The target is an ACT domain-containing protein from Pseudonocardia, possibly just one domain of it: MTAALLPAPTAPDVPEMPDHMSVTVAVTGGLDGVQRVVTLLRGRGYPVRGLTADLADDDTGALGVRLPLTAEEAELLVARLHRLPAVLHATVG

The starting binder is a nanobody: QVQLQESGGGLVQAGGSLRLSCAASGSNFSLLTLGWYRQAPGKEREFVAAIKANLITAYRDSVKGRFTISRDNAKNTVYLQMNSLKPEDTAVYYCAAIVALNFGFLKYWGQGTQVTVSS

The two are predicted to dock like this:
Amino acid sequence: MTAALLPAPTAPDVPEMPDHMSVTVAVTGGLDGVQRVVTLLRGRGYPVRGLTADLADDDTGALGVRLPLTAEEAELLVARLHRLPAVLHATVG
Amino acid sequence: QVQLQESGGGLVQAGGSLRLSCAASGSNFSLLTLGWYRQAPGKEREFVAAIKANLITAYRDSVKGRFTISRDNAKNTVYLQMNSLKPEDTAVYYCAAIVALNFGFLKYWGQGTQVTVSS
């Protein structure tokens, strides 16, 4: 877990904003797998606010995607991601 | 926790076939992404194939067309059919369950089964 035990990034002086969802995506194919996920996100117009990737030596890796979606929209994104062969698994969270 | 046990490895001549099995216990098998990795001596473990809960598959390029992954949810088992085997396929084959979580992913490993392909 790379998330620090710091307080959640909530600030009282931040304007009312939609909750941001995090989606974690396990990919294969190295950077090609990352590219396929990014292509899906861009092609469907997802409002990505954060994107991280950490690629392992065994040709697999994890992407974190942060974006303002409802729970229903996040479930749809996860279902769409699961249809990509390069995506091994995806979850909200 | 999920527990995984591979079987079906062995010695085979080049051009031959083997079928690996991986029995899973202790989890909701039908929801898992399951796959196979392999590791030859002195090399990094590498991805071979995976099958998702929705039955969509992924393969390493070097095995496409020769290897087929499948699952039987009633038996909690994933299979790797390996055809047209080559000496470079020689490795320990590991079954894995793959879970994306917290900006990373977890791999739950079996014990491994040896596959040796002779010339």
């Amino acid at each position: 877990m790379t998330a620090a035990l710091l307080p959640a990034p909530t600030a009282p002086d931040v304007p009312e904003m939609p909750d941001h969802m995090s989606v974690t995506v396990a990919v294969t194919g190295g950077l090609d797998g990352v590219q396929r996920v990014v292509t899906l996100l861009r092609g469907r117009g997802y409002p990505v606010r954060g994107l991280t990737a950490d690629l392992a030596d065994d040709d697999t890796g994890a992407l974190g995607v942060r974006l303002p979606l409802t729970a229903e929209e996040a479930e749809l994104l996860v279902a769409r991601l699961h249809r990509l062969p390069a995506v091994l698994h995806a979850t909200v969270g | 926790q999920v527990q995984l046990q591979e079987s079906g490895g062995g010695l085979v001549q080049a051009g031959g076939s083997l079928r690996l099995s991986c029995a899973a216990s202790g989890s909701n098998f039908s929801l898992l992404t399951l796959g196979w990795y392999r590791q030859a001596p002195g090399k990094e473990r590498e991805f071979v194939a995976a099958i998702k809960a929705n039955l969509i598959t992924a393969y390493r390029d070097s095995v496409k067309g020769r290897f087929t992954i499948s699952r039987d949810n009633a038996k909690n088992t994933v299979y790797l059919q390996m055809n047209s085997l080559k000496p470079e396929d020689t490795a320990v084959y590991y079954c894995a369950a793959i879970v994306a979580l917290n900006f990373g992913f977890l791999k739950y490993w079996g014990q491994g089964t040896q596959v040796t392909v002779s010339s």

The site spans the target's strands around T24, A26, T60 and L88, a helix bearing H82 and R83, and nearby loops. The binder meets it with its three variable loops, CDR1 to CDR3, and part of its framework. Numbering is sequential along each chain rather than by an antibody scheme.

All structures and effects on binding described here are computed, not measured. Each design mutates the template, meaning the best binder so far.

What happens with T to F at position 33, A to L at 50 and L to Y at 101? Binder T33 rests on target L88 and hydrogen-bonds to its backbone, while the other two only graze the target. The design scores far below the template. No reliable pose emerges, and no single mutation can be blamed.

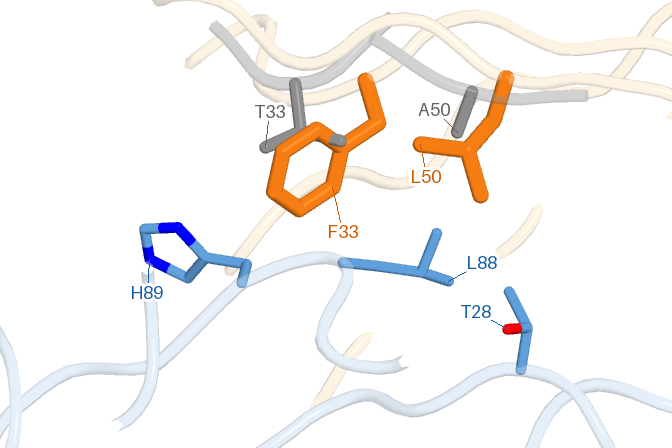
T to F at position 33 and A to L at 50 near target T28, L88 and H89, with old side chains gray, new ones orange and target residues blue. In every panel, a dashed line is a polar contact in that particular model; the text goes by what most predictions agree on, which may be fewer bonds.

How does I to S at position 98 fare, where the CDR3 isoleucine lies against target L88? The modelled interaction gets much weaker. The binder cannot be placed with confidence, perhaps because a small, polar serine cannot cover that leucine.

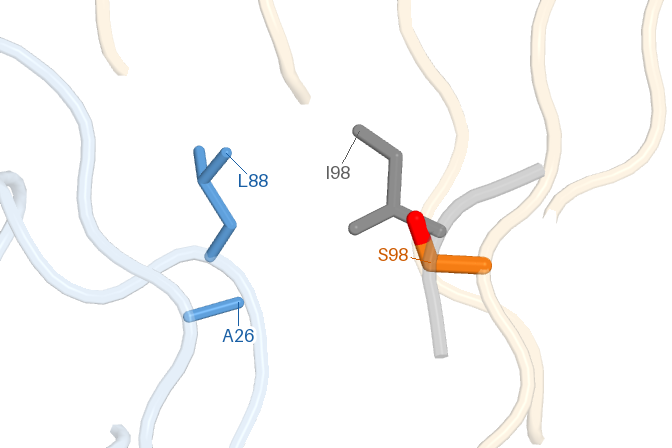
I to S at position 98, overlaid on the template's pose, near target A26 and L88.

What about G to R at position 104, where the glycine brushes target T24 and A62? This is computed to be favorable and becomes the template. Arginine touches the same residues just as lightly, so the contacts do not explain the gain.

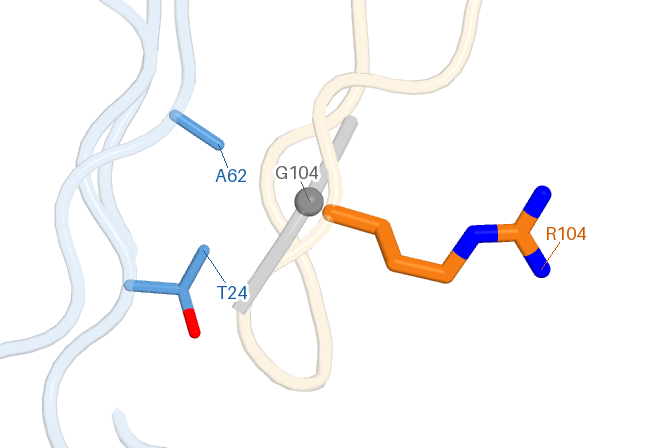
G to R at position 104 beside target T24 and A62.

What follows from A to H at position 100, L to Y at 101 and K to Y at 107? The alanine nestles against target T24, V25, A26 and H89, the leucine skims the surface, and the lysine forms a salt bridge with target D58. Together the mutations score far below the template. The pose shifts: histidine meets target T24, T91 and G93, binder Y101 has no lasting contact, and Y107 rests on target T60. Crowding or the lost charge pair could be responsible.

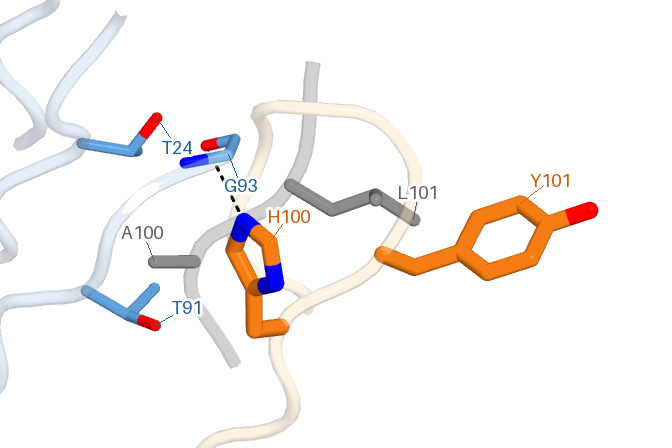
A to H at position 100 and L to Y at 101 near target T24, T91 and G93, with the old binder overlaid on the new pose.

Does A to T at position 58 matter, given the alanine's light contact with target T28, P85 and L88? The design scores about level with the template, which stays. Threonine leans on target P85 and hydrogen-bonds to its backbone, possibly just repaying the cost of taking its hydroxyl out of water.

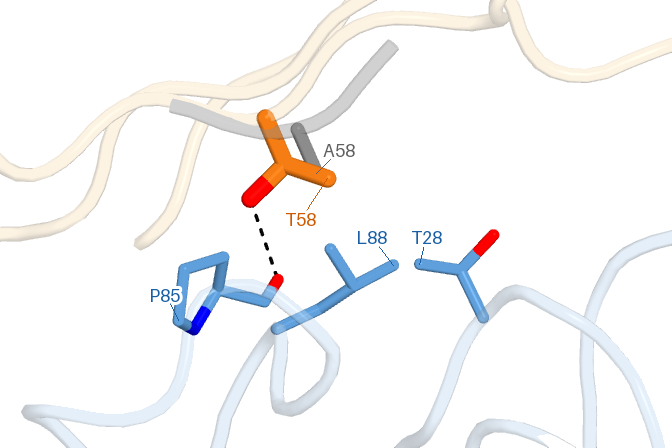
A to T at position 58 near target T28, P85 and L88.

What does L to G at position 101 do, where the leucine grazes target T24, T91 and G93? The modelled interaction gets weaker. Glycine makes no steady contact, and binder A100 loses its packing against target T24 and V25, although contacts form elsewhere. Added flexibility may unsettle this version of CDR3.

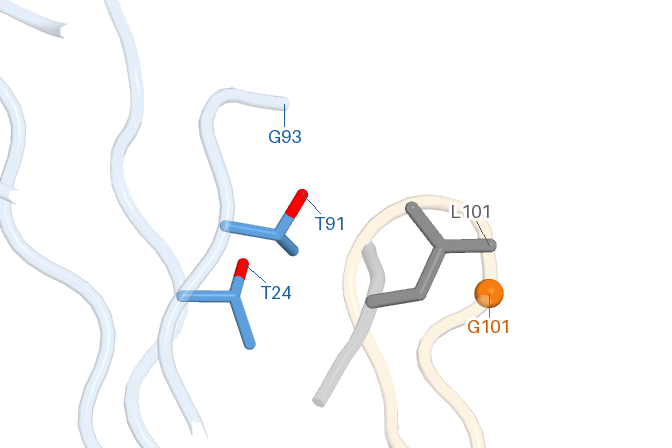
L to G at position 101 near target T24, T91 and G93.

And F to N at position 103, whose ring lies on target S22 and G64? The mutation is computed to be unfavorable. The backbone hydrogen bond to target T24 survives but the packing goes, suggesting that this patch suits a broad, nonpolar side chain.

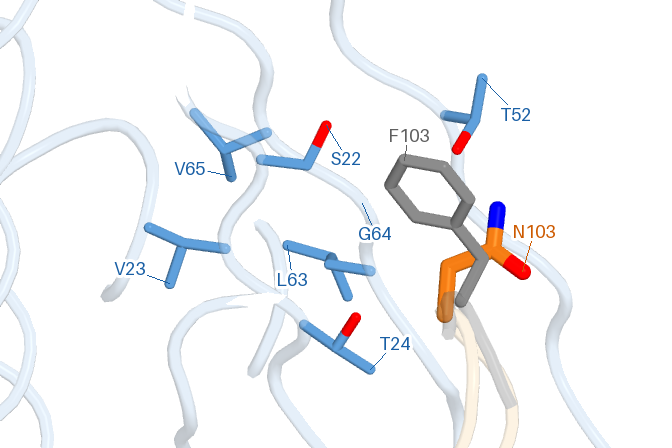
F to N at position 103 near target S22, T24 and G64.

What comes of N to H at position 54, where the CDR2 asparagine hydrogen-bonds to the backbone of target H82? It scores below the template. Histidine keeps the bond and adds packing on the same residue, so the contacts leave the decline unexplained.

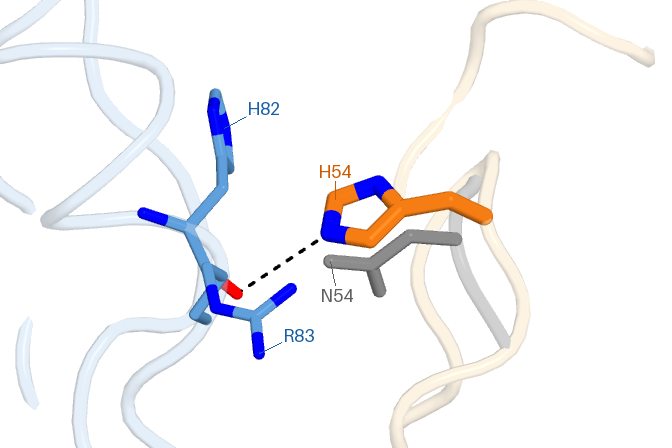
N to H at position 54 beside target H82 and R83.

How about F to M at position 105, where the ring covers target A26, T60, G61, A62 and L88? The modelled interaction gets stronger, and the mutation is carried forward. Methionine keeps only target A26, T60 and G61, but its flexible chain may fit these strands more comfortably than a rigid ring.

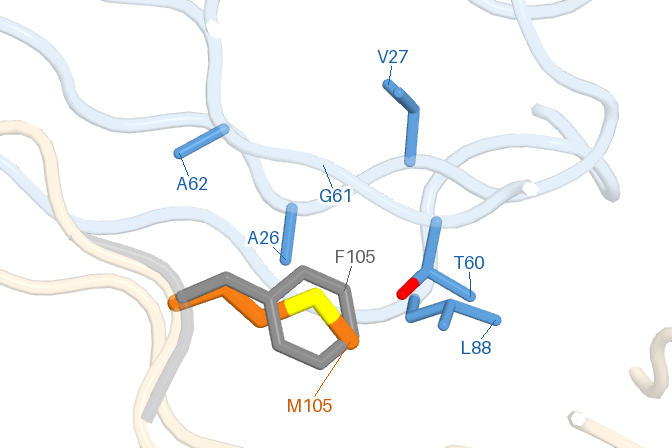
F to M at position 105 among target A26, T60, G61, A62 and L88.

What is the effect of T to M at position 33, where the CDR1 threonine both touches and hydrogen-bonds to target L88? It is computed to be strongly unfavorable. Methionine lies against target L88 and H89 without the bond, and binder I98 loses its hold on target L88. Extra nonpolar surface seems a poor substitute for the hydroxyl.

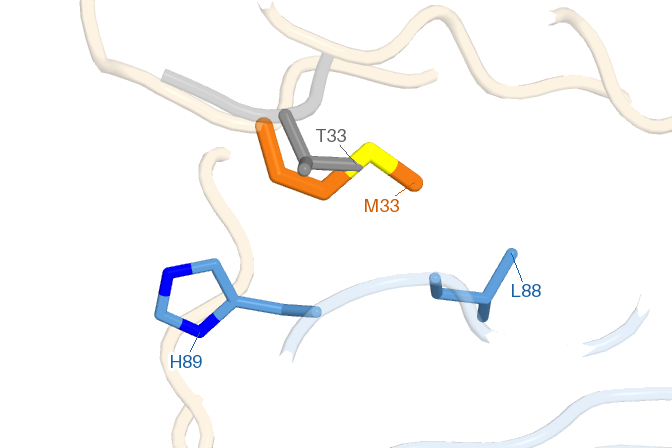
T to M at position 33 beside target L88 and H89.

Where does K to I at position 52 lead, when the lysine hydrogen-bonds to the backbone of target H82, L84 and V87? The design scores far below the template. Isoleucine touches target H82 and L88 but cannot make those bonds, and binder N54 loses its own. Lysine's charged amine probably suits the carbonyl oxygens exposed at the helix's end.

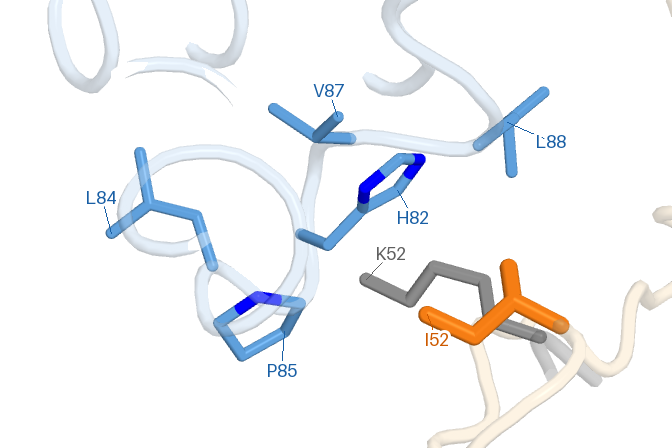
K to I at position 52 near target H82, L84, V87 and L88.

What happens with A to L at position 58, where the alanine only brushes target T28, P85 and L88? The modelled interaction becomes far weaker. Leucine presses on target P85 and L88, while binder framework residue F47 loses its packing on target T28 and T60. A space that tolerates threonine may be too tight for leucine.

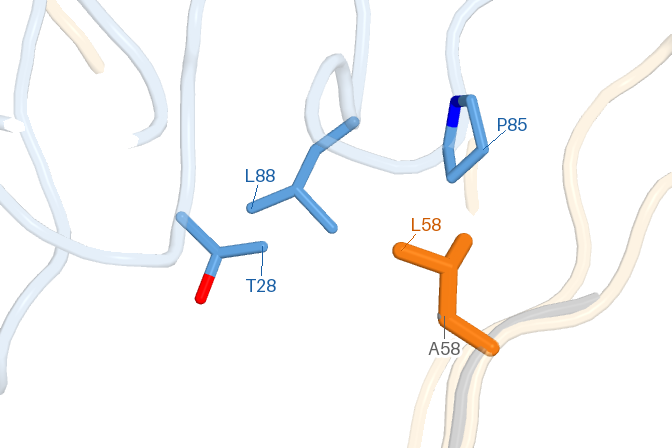
A to L at position 58 near target T28, P85 and L88, with the old binder overlaid on the new pose.

How do V to F at position 99, L to G at 101 and L to I at 106 fare together? The valine grazes target H89, the first leucine grazes target T24, T91 and G93, and the second has no steady contact. The design scores above the template and replaces it. Contacts at these positions hardly change, and binder A100 loses a backbone hydrogen bond to target T91, so the gain may lie in the loop's own shape. The glycine was unfavorable alone in an earlier template, and no one mutation can take the credit.

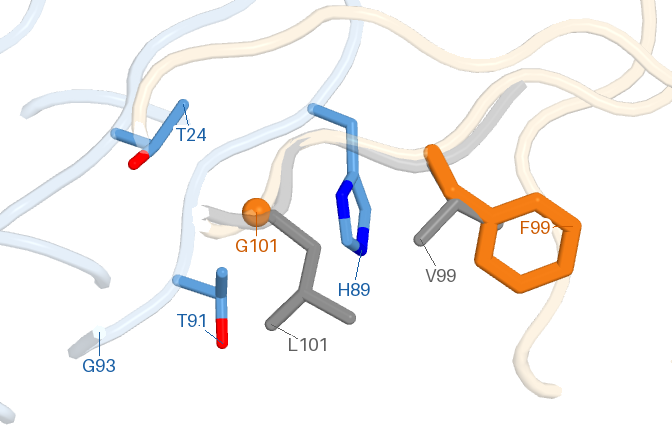
V to F at position 99 and L to G at 101 near target T24, H89, T91 and G93.

What about F to G at position 99, where the ring lightly touches target H89? This is computed to be highly unfavorable. Glycine has no lasting contact, the pose moves, and binder A100 loses its packing on target V25 and A26. A side chain here, whether valine or phenylalanine, probably braces CDR3.

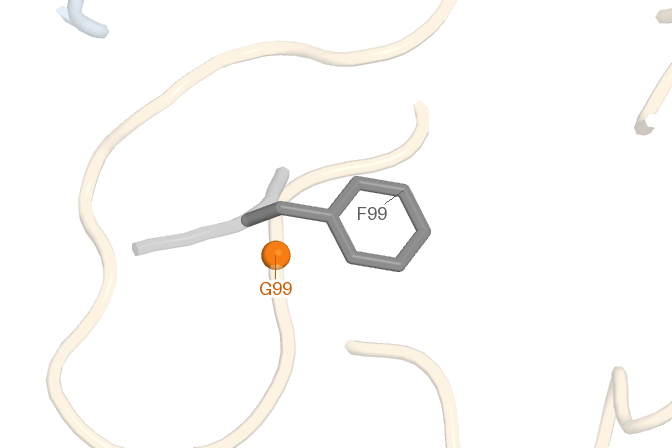
F to G at position 99, with the old binder overlaid on the new pose.

How does T to R at position 33 play out, replacing the threonine bonded to target L88's backbone? The modelled interaction gets much weaker. Arginine packs and hydrogen-bonds with target H89 instead, apparently too long to take up the original bond.

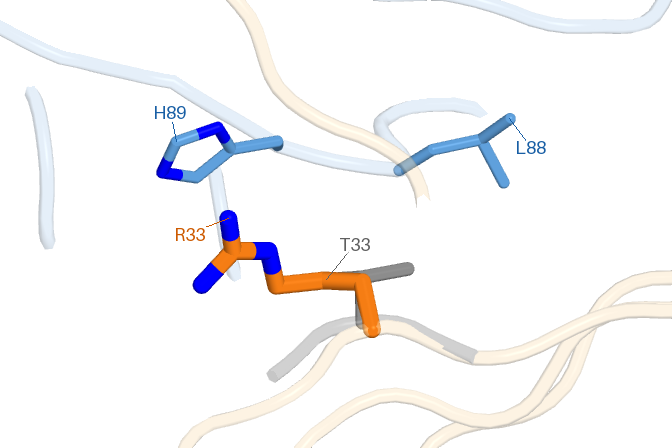
T to R at position 33 beside target L88 and H89.

And N to F at position 54, replacing the asparagine bonded to target H82's backbone? The result scores below the template. Phenylalanine finds no steady partner, and binder I56 slips off target P85. With histidine also unfavorable, this spot may be ill suited to rings.

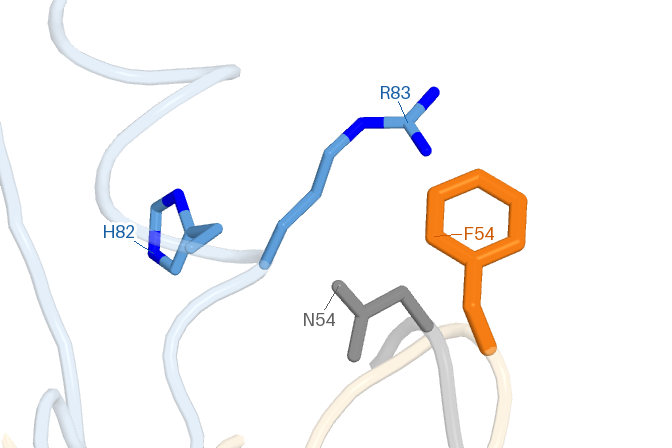
N to F at position 54 near target H82 and R83.

What does T to F at position 33 do alone, in place of the threonine holding target L88? It scores far below the template. The ring meets target H82 and H89 with no hydrogen bond, while binder K52 and I56 lose packing. Its bulk probably disturbs the neighboring CDR2.

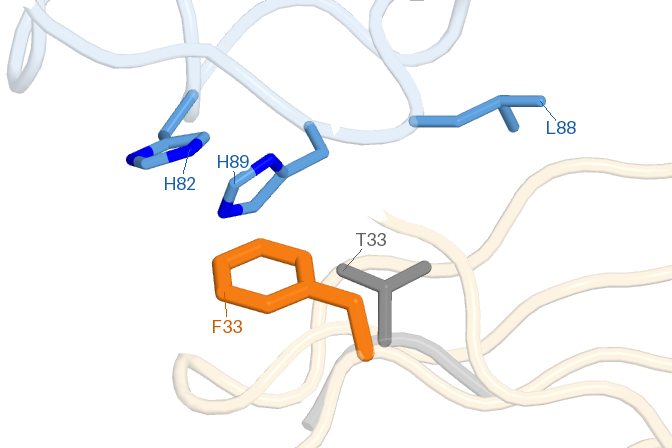
T to F at position 33 among target H82, L88 and H89.

What results from T to S at position 33, N to S at 54 and I to V at 98? The threonine and isoleucine sit against target L88, and the asparagine bonds to target H82. The combination is computed to be strongly unfavorable. Binder S33 keeps its hydrogen bond but not its packing, S54 loses steady contact, and V98 still reaches target L88. Small losses of reach may add up, though their shares cannot be separated.

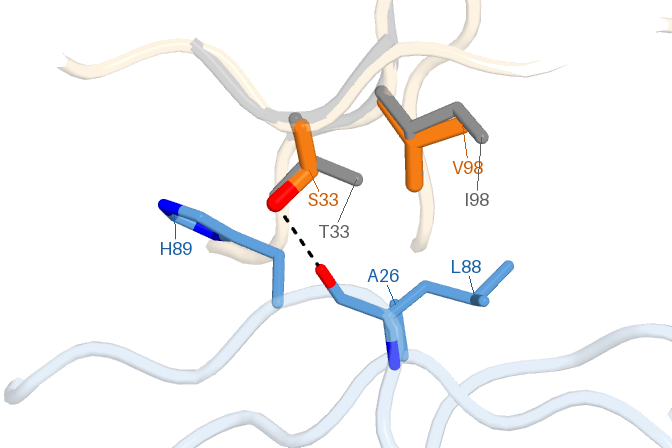
T to S at position 33 and I to V at 98 near target A26, L88 and H89.

The best design overall carries V to F at position 99, L to G at 101, G to R at 104, F to M at 105 and L to I at 106. It scores far above the start, with a confidently predicted interface: QVQLQESGGGLVQAGGSLRLSCAASGSNFSLLTLGWYRQAPGKEREFVAAIKANLITAYRDSVKGRFTISRDNAKNTVYLQMNSLKPEDTAVYYCAAIFAGNFRMIKYWGQGTQVTVSS

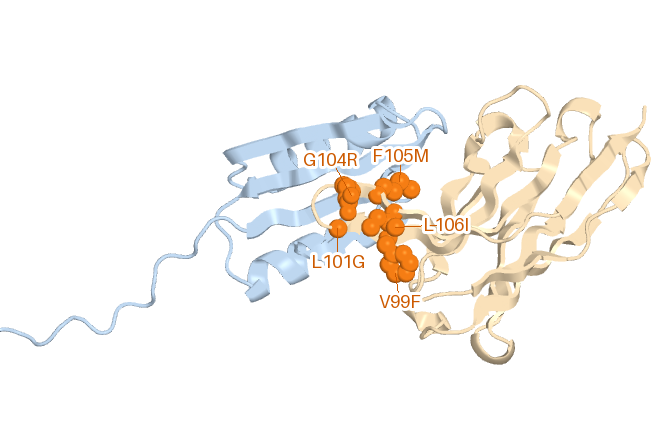
The final complex, with the target pale blue, the binder pale orange and side chains that differ from the start as orange spheres.

What does this target want from a binder? The predictions favor well-sized side chains that hydrogen-bond to its backbone: threonine at position 33 for target L88, lysine at 52 for target H82, L84 and V87, and asparagine at 54 for target H82. They also favor nonpolar cover for the strands, with isoleucine at 98, phenylalanine at 103 and methionine at 105. Arginine is preferred to glycine at 104, for unclear reasons. The best model retains the binder's small A100, its K107 salt bridge to target D58, and framework packing through Y37 and F47, though none of these is tested alone.

The predictions disfavor bulky residues at binder positions 33 and 58, rings at 54, glycine at 99, and small polar replacements at 98 or 103. Above all, they warn against trading a hydrogen bond from position 33 or 52 for nonpolar contact.